# Reading a minibinder interface on a PBP-family protein

A proline sits in a loop of our target, with an oily leucine on one side and a charged glutamate on the other. What should a binder offer such a mixed surface? The target is a phospholipid-binding protein of the PBP family, and the binder has 65 residues and meets it with two helices.

Target sequence: MKVVALILTLLLTLYSSTKEHAMQLLSPAFENGKLIPVKYTCDGEDISIPLIFQNVPSEAKSIAIIMDDPDAPMGVFVHWVIYDIPTNLQGLPEGVPNYPELEYGIKQGRNDFGKIGYGGPCPPNGAHRYFIKAYALSKVLGVQPGLTKQELLELIKPYIIDEAVLMGIYER

Starting binder: MSEETRESLEMFAKMLRAAAEHAGGKLDEEDFSIAKKMLEAFAEQNGPDDEELKEEIEKILEELR

Here is the predicted structure of the unmutated complex.
């Protein structure tokens, strides 16, 4: 009886520990569901949003991020594709340069402005929702820069081990 | 501060410096505030009571100002 109770207690603490550590994506610039500061938009400096990764699974080998706007008039509009982010980086600073390749093997893809890297919110009418999705992957992809959202998703799908979402709103 | 934490901090600081250089070098007051929040979050995740980590973070912030 006492041995069984000890084993159950150990199993419960292990279970609780793993469940409490789901990956999260945060920004020091705005809270989830709040306005994106103008600095990160076409009406300001148009630079990338600063991001913090929390509780990245220890087995993850890289992070990929896609930012898009499902409220755009012609369907989902892709603002940012970035991948092969080292997990020990723990975040991305604001103003990541729009180069195809960055330090530490980080790659950027093609957005729906037709350019590499980040293009900020620029909604033609009304308030739009901008979803920043992070994927923890079981491998480093090690592929060329310039992937689209669709190409990246097709490539990473079998390797996704966790994901997190940060949503911001912007209205001109 | 562990060696793993030091390596992670150095990687992030290099990314931060590279982003700042692309934007024209030193950070203005608003950009500095964001960088400070990022590094404070790093400290919270890696050792909220680690005085060596706090000292290294202050050195990085001083470079950016």
């Amino acid at each position: 009886m006492k041995v069984v109770a000890l084993i159950l207690t150990l199993l419960l603490t292990l279970y609780s520990s793993t469940k409490e550590h789901a990956m999260q994506l945060l920004s020091p610039a705005f809270e989830n569901g709040k306005l994106i500061p103008v600095k990160y938009t076409c009406d300001g400096e148009d630079i990338s949003i600063p991001l913090i990764f929390q509780n990245v699974p220890s087995e993850a080998k890289s992070i990929a991020i896609i930012m898009d706007d499902p409220d755009a008039p012609m369907g989902v509009f892709v603002h940012w594709v970035i991948y092969d982010i080292p997990t020990n980086l723990q975040g991305l600073p604001e103003g990541v340069p729009n180069y195809p390749e960055l330090e530490y093997g980080i790659k950027q893809g093609r957005n729906d402005f037709g350019k590499i890297g980040y293009g900020g919110p620029c909604p033609p009418n009304g308030a739009h929702r901008y979803f920043i999705k992070a994927y923890a992957l079981s491998k480093v992809l090690g592929v060329q820069p310039g992937l689209t959202k669709q190409e990246l998703l097709e490539l990473i799908k079998p390797y996704i081990i966790d994901e997190a979402v940060l949503m911001g709103i912007y209205e001109r | 501060m562990s060696e793993e934490t030091r390596e992670s901090l150095e990687m992030f600081a290099k990314m931060l410096r590279a982003a700042a250089e692309h934007a024209g070098g030193k950070l203005d007051e608003e950009d500095f505030s964001i960088a400070k929040k990022m590094l404070e979050a790093f400290a919270e995740q890696n050792g909220p009571d680690d005085e060596e980590l706090k000292e290294e973070i202050e050195k990085i912030l001083e470079e950016l100002r």

That proline is the target's Pro93. Each variant below makes its edits to the binder, building on the best design so far. All structures and binding effects here are computed, and none has been measured.

## The loop around Pro93 and its flanks

Can you tell whether Phe12Tyr + Lys14Ala affects binding? It seems to: predicted binding weakens sharply. The binder's Phe12 rests on the target's Leu89, Gly91 and Leu92, and tyrosine loses Leu92. Alanine at 14 gives up a salt bridge to the target's Glu103 and only grazes Tyr104. Either loss could matter, and we keep the starting design.

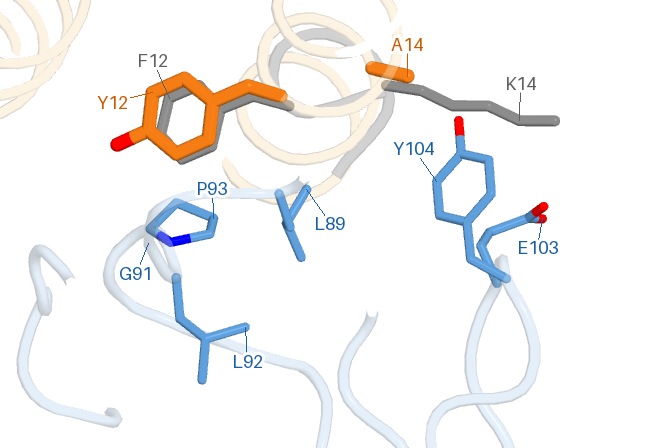
Phe12Tyr + Lys14Ala, with old side chains gray, new ones orange and target residues blue, including Leu89, Leu92, Glu103 and Tyr104. Throughout, dashed lines are the polar contacts of just the one model drawn; the text goes by what most predictions agree on, which may be fewer bonds.

Does Met38Gln + Ala41Asp weaken binding? Yes, the prediction is far worse. The binder's Met38 lies among the target's Pro28, Pro50, Leu51, Leu92 and Pro93, while its Ala41 touches the target's Ile52. The variant cannot be placed reliably, so we can only infer that polar groups suit this greasy patch poorly.

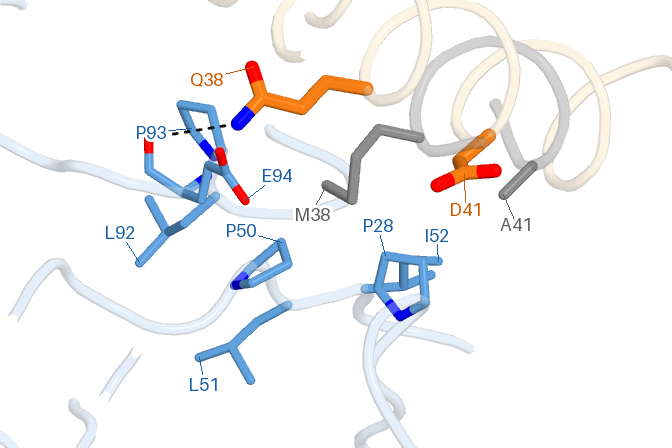
Met38Gln + Ala41Asp, with the target's Pro28, Ile52, Leu92 and Pro93.

Would Asp31Ser + Ile34Glu be worth keeping? Not especially; predicted binding barely changes. Serine replaces a salt bridge to the target's Lys39 with hydrogen bonds to Lys39 and Glu94, removing a negative charge near the latter. Glutamate at 34 puts one back, and trades packing on the target's Ala29 and Pro50 for a hydrogen bond to Tyr40. The effects may cancel.

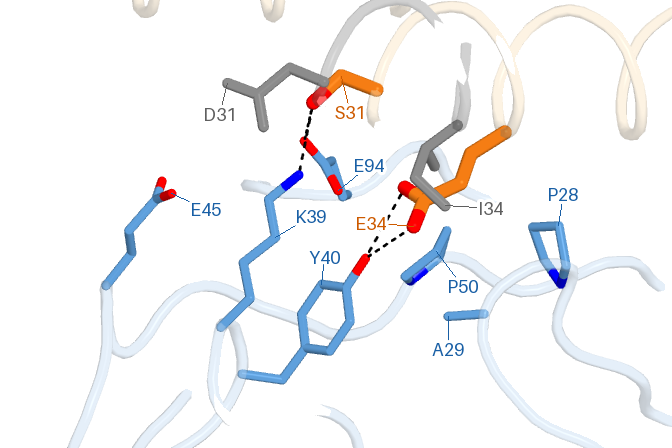
Asp31Ser + Ile34Glu, with the target's Lys39, Tyr40, Pro50 and Glu94.

Tell me, does Leu16Phe + Lys37Ile affect binding? It appears to: modelled binding falls steeply. The original side chains each lean on a target proline, position 16 on Pro93 and position 37 on Pro28. A rigid ring or a branched isoleucine may fit badly there, but with no trustworthy arrangement of the new complex, the cause stays open.

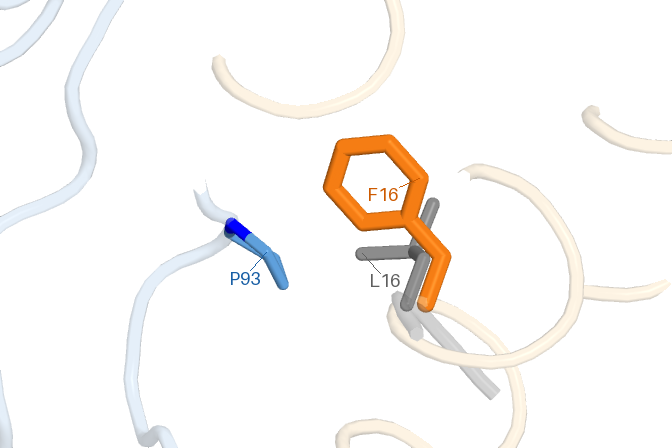
Leu16Phe, with the target's Pro93.

Does Phe12Gln + Ala19Gly weaken binding? No, it is predicted to strengthen it, and this becomes the best design so far. Glutamine exchanges the ring's packing for a hydrogen bond to the backbone of the target's Leu89, and the binder's Met38 gains contact with the target's Gly91. Glycine at 19 loses only a faint touch on the target's Glu94 and Gly95. Loops often leave backbone groups free for an amide to pair with, which makes glutamine the likelier contributor, though neither edit is tested alone.

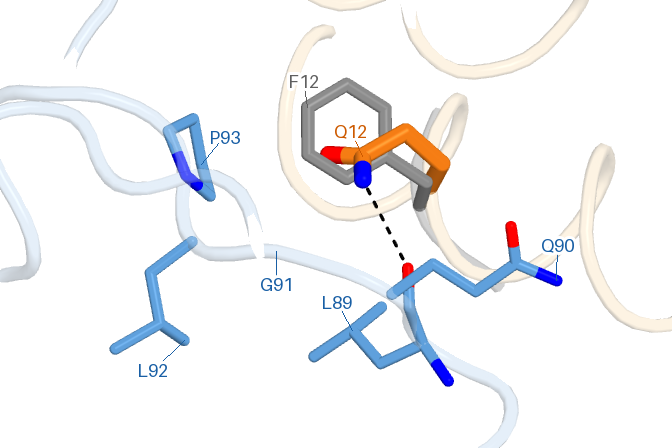
Phe12Gln, with the target's loop from Leu89 to Pro93.

## The charged rims and the patch between them

If we adopt Lys14Leu + Lys37Arg, is it worth keeping? No, computed binding declines greatly. Leucine cannot reproduce lysine's salt bridge to the target's Glu103, and arginine brings a broader tip to the position that touches the target's Pro28. No dependable structure emerges to tell us which edit does the harm.

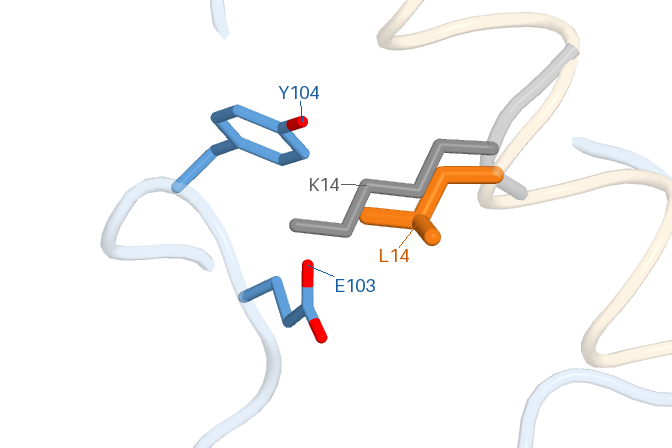
Lys14Leu, with the target's Glu103 and Tyr104.

Do you think His22Met + Ala23Arg affects binding? It seems to: predicted binding improves, and we carry both edits forward. Alanine at 23 has no lasting contact, whereas arginine forms salt bridges with the target's Glu45 and Glu94, despite the nearby positive Lys39. Methionine at 22 loses histidine's contact with the target's Pro97, and the binder's Met15 slips off the target's Tyr104. The new charge pairing probably outweighs those losses.

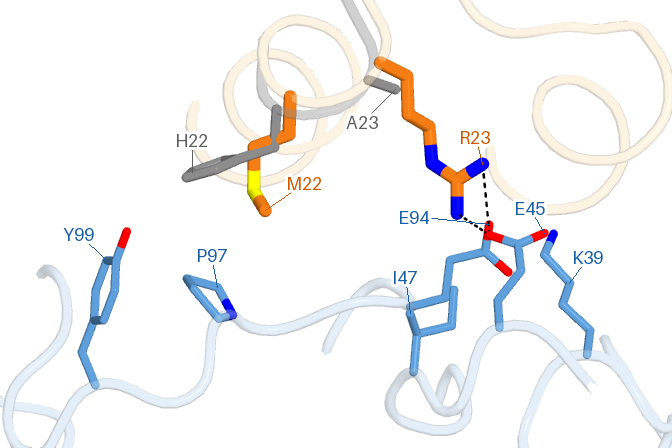
His22Met + Ala23Arg, with the target's Lys39, Glu45, Glu94 and Pro97.

Does Ser8Leu + Ile34His + Met38Trp weaken binding? Yes, by a wide predicted margin. Leucine lacks the hydroxyl with which serine bonds to the backbone of the target's Asn88. The binder's Ile34 and Met38 cover largely nonpolar target residues, including Pro28, Pro50 and Leu92, where a polar histidine or bulky tryptophan may not fit. That remains a guess, because the variant's position on the target is uncertain.

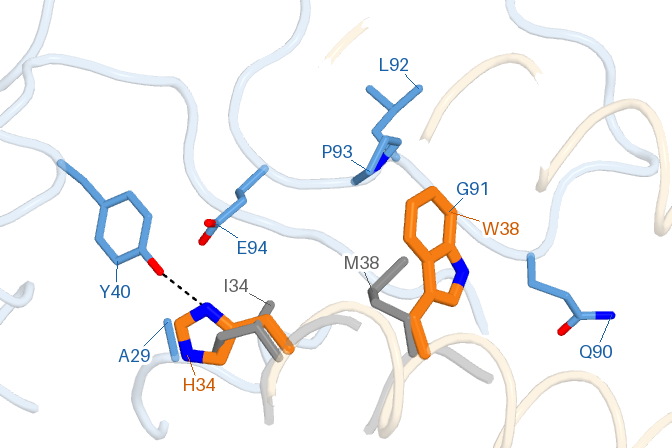
Ile34His + Met38Trp, with the target's Ala29, Tyr40, Leu92 and Pro93.

Would Gly19Ala + Met22His + Asp31Ser earn its place? Yes, modelled binding improves, making this the best design so far. The restored alanine touches the target's Pro93, and the restored histidine lies against its Pro97 and Tyr99, hydrogen bonding to the tyrosine. Serine again bonds to the target's Lys39 and Glu94, and removes a negative charge near Glu45 and Glu94, this time with no new acid at binder position 34. All three edits could contribute.

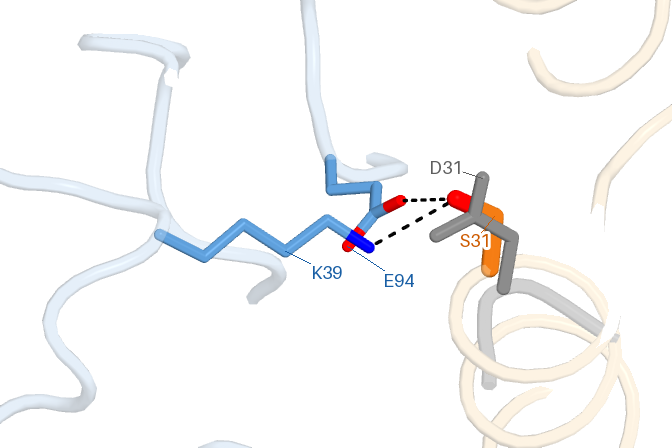
Asp31Ser, with the target's Lys39 and Glu94.

Can you tell whether Ser8Lys + Lys14Val affects binding? It doesn't appear to in the prediction, so neither edit is kept. Lysine at 8 still touches the target's Asn88 but loses serine's hydrogen bonds. Valine at 14 packs against the target's Glu103 and Tyr104 without a salt bridge, which suggests that this bridge is dispensable.

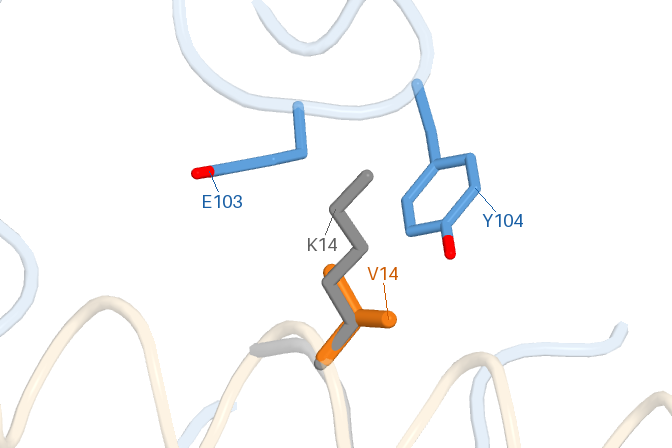
Lys14Val, with the target's Glu103 and Tyr104.

Does His22Val + Arg23Phe weaken binding? Yes, it is expected to. Valine loses histidine's hold on the target's Pro97 and Tyr99. Phenylalanine merely brushes the target's Glu45, where arginine pairs with Glu45 and Glu94 and lies against Ile47. This rim seems to reward polar partners, although we cannot divide the loss between the edits.

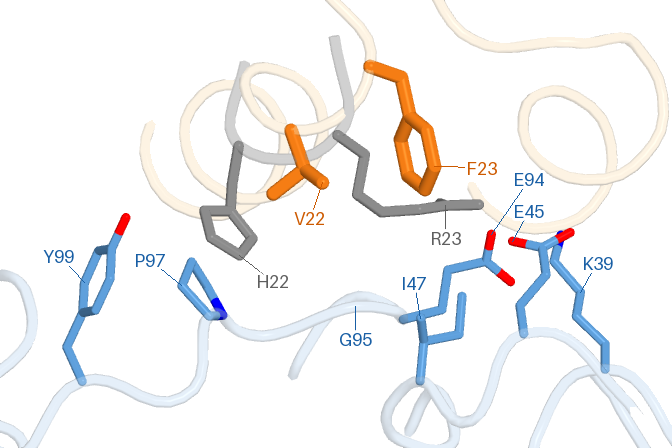
His22Val + Arg23Phe, with the target's Glu45, Glu94, Pro97 and Tyr99.

Is Ser8Gln + Leu16Trp + Ser31Asp worth adopting? No, predicted binding drops a long way. Aspartate regains the salt bridge to the target's Lys39 but again sits near its acidic Glu45 and Glu94. Glutamine at 8 loses serine's hydrogen bonds, and tryptophan spreads across the target's Pro93 and Glu94 while the binder's Met38 leaves that proline. Repulsion and crowding are both plausible causes.

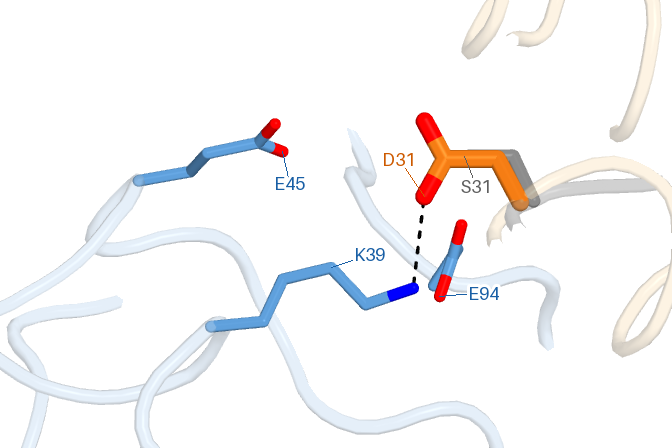
Ser31Asp, with the target's Lys39, Glu45 and Glu94.

## The target's strands and neighbouring loops

Tell me whether Lys14Arg + Phe42Gln affects binding: what do you expect? The computed result is about the same, and we leave both edits behind. Arginine keeps lysine's packing on the target's Glu103 and Tyr104, along with the salt bridge. Glutamine at 42 touches the target's Gln90 as phenylalanine does, so each replacement appears to do its predecessor's job.

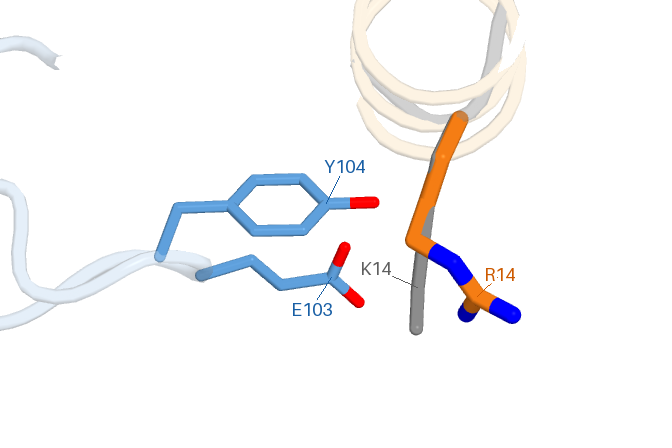
Lys14Arg, with the target's Glu103 and Tyr104.

Does Glu7Lys + Ala18Ile + Phe32Tyr weaken binding? No, predicted binding looks unaffected, and the best design so far stands. Binder positions 7 and 32 make no persistent target contact before or after. Isoleucine at 18 reaches the target's Pro97 and Glu103, where alanine hardly meets Pro97, yet the added contact brings no evident benefit.

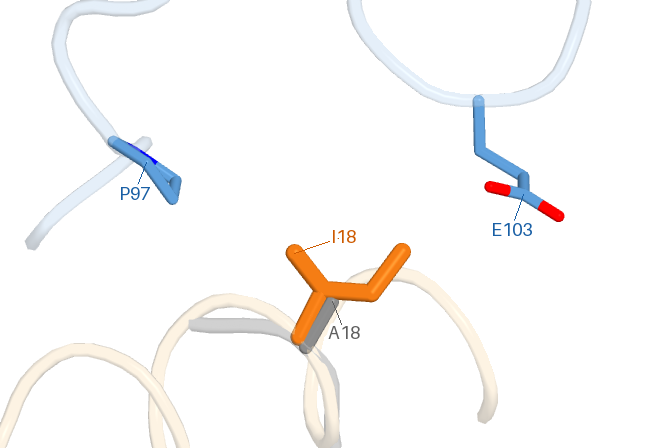
Ala18Ile, with the target's Pro97 and Glu103.

Would you keep Met11Ser + Met15His + Met38Phe? The prediction says no: binding declines severely. Together these methionines cover the target's Pro86, Leu89, Leu92, Pro93, Tyr104 and Ile106. Serine is short, histidine more polar and phenylalanine rigid, so each might disturb packing that a flexible, oily chain allows. The new contacts are unknown, since the variant finds no convincing placement.

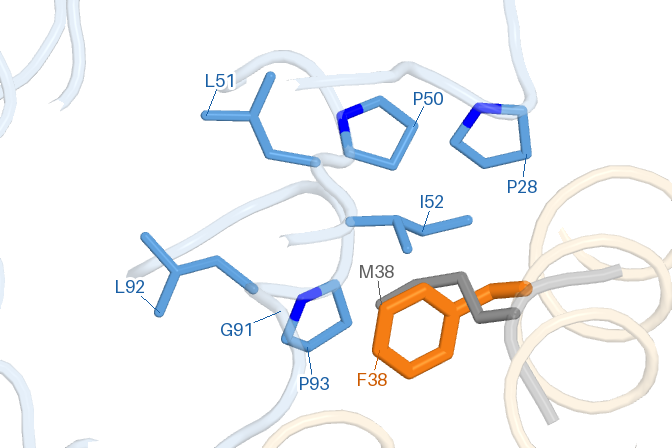
Met38Phe, with the target's Pro28, Ile52, Leu92 and Pro93.

Does Lys14Pro + Arg23Asn make a difference to binding? It seems to: modelled binding is much weaker. Asparagine, short and neutral, loses the salt bridges to the target's Glu45 and Glu94. Proline scarcely reaches the target's Tyr104 and, lacking a backbone NH, may distort the first helix. The binder's Met11 and Gln12 also stop packing against the target's Leu89, so the changes extend beyond the edited positions.

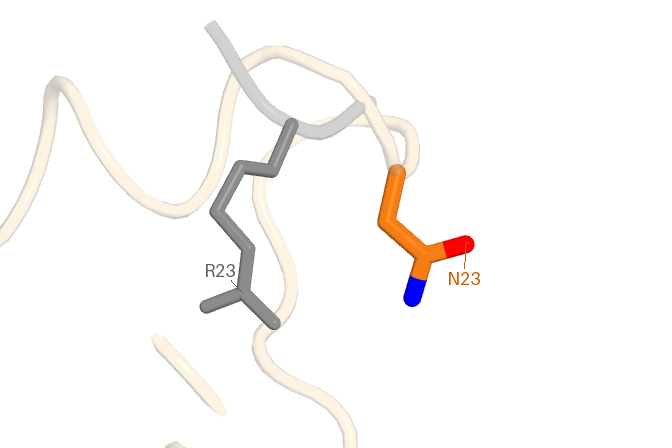
Arg23Asn, with the old binder laid onto the new pose and no target residue near enough to draw.

Does Ser8Asn + Met15Ile weaken binding? No, computed binding holds about level, and the edits are not carried forward. Asparagine still offers a hydrogen bond to the target's Asn88. Isoleucine keeps the target's Leu89, Pro93 and Tyr104 covered while exchanging Ile106 for Glu103, which suggests that another nonpolar side chain can serve at binder position 15.

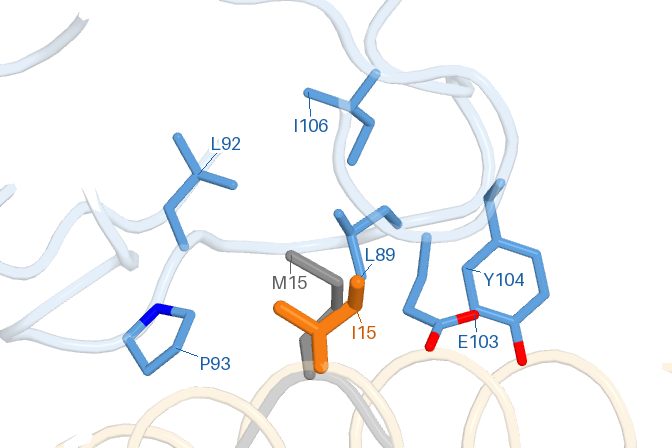
Met15Ile, with the target's Leu89, Pro93, Tyr104 and Ile106.

If we adopt Ser8Lys + Lys14Val + Gln45Arg, is it worth keeping? Not especially; predicted binding hardly moves. Binder positions 8 and 14 again keep their packing while losing their polar bonds. Arginine at 45 preserves glutamine's hydrogen bond to the backbone of the target's Phe53 and its contact with Gln54, and also reaches Gln90, while the binder's Ala41 loses the target's Ile52.

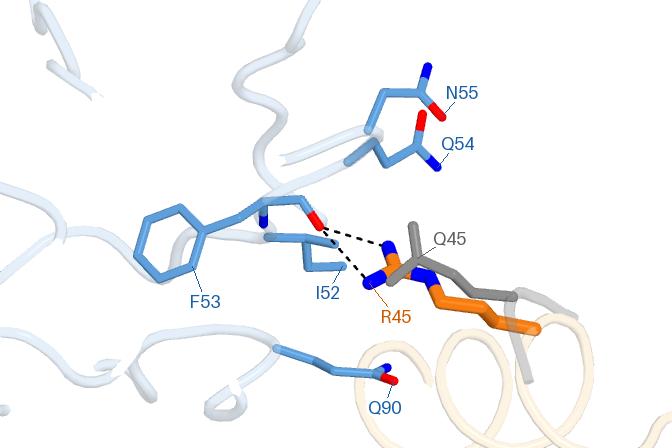
Gln45Arg, with the target's Phe53, Gln54 and Gln90.

## The interface as a whole

The best design overall is the one produced by Gly19Ala + Met22His + Asp31Ser. Because positions 19 and 22 return to their original residues, it differs from the start only by Phe12Gln + Ala23Arg + Asp31Ser. It is predicted to bind far better than the start, and its interface is modelled with confidence.

Its sequence is: MSEETRESLEMQAKMLRAAAEHRGGKLDEESFSIAKKMLEAFAEQNGPDDEELKEEIEKILEELR

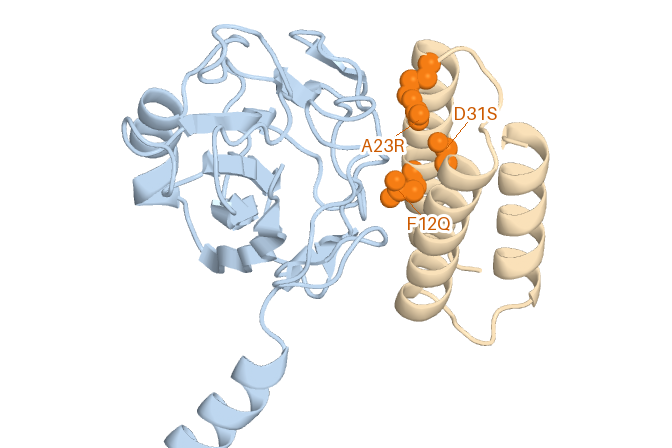
The whole final complex, with the target pale blue, the binder pale orange and the side chains that differ from the start as orange spheres.

So what does this target want? Every variant combines edits, so the preferences of single positions are inferences. At the centre, the predictions favor nonpolar, nonaromatic side chains: the binder's Met11, Met15, Leu16, Ile34 and Met38 over the target's Leu89, Leu92, Pro93 and their neighbours, with isoleucine tolerated at 15.

Around that centre, they favor well-matched polar groups on the binder. These are glutamine at 12 for the target's loop backbone, histidine at 22 for its Pro97 and Tyr99, arginine at 23 for its Glu45 and Glu94, and a neutral serine at 31 for its Lys39 and Glu94. Binder positions 8, 14, 42 and 45 accept some substitutions that preserve contact, and position 14 can do without its charge.

The predictions argue against aromatic bulk at binder positions 16 and 38, polar replacements in the oily centre, an acid beside the target's Glu94, and proline within the first helix. They also favor leaving the binder's Lys37 alone, since both variants that alter it fare far worse, though each carries another edit that could be responsible.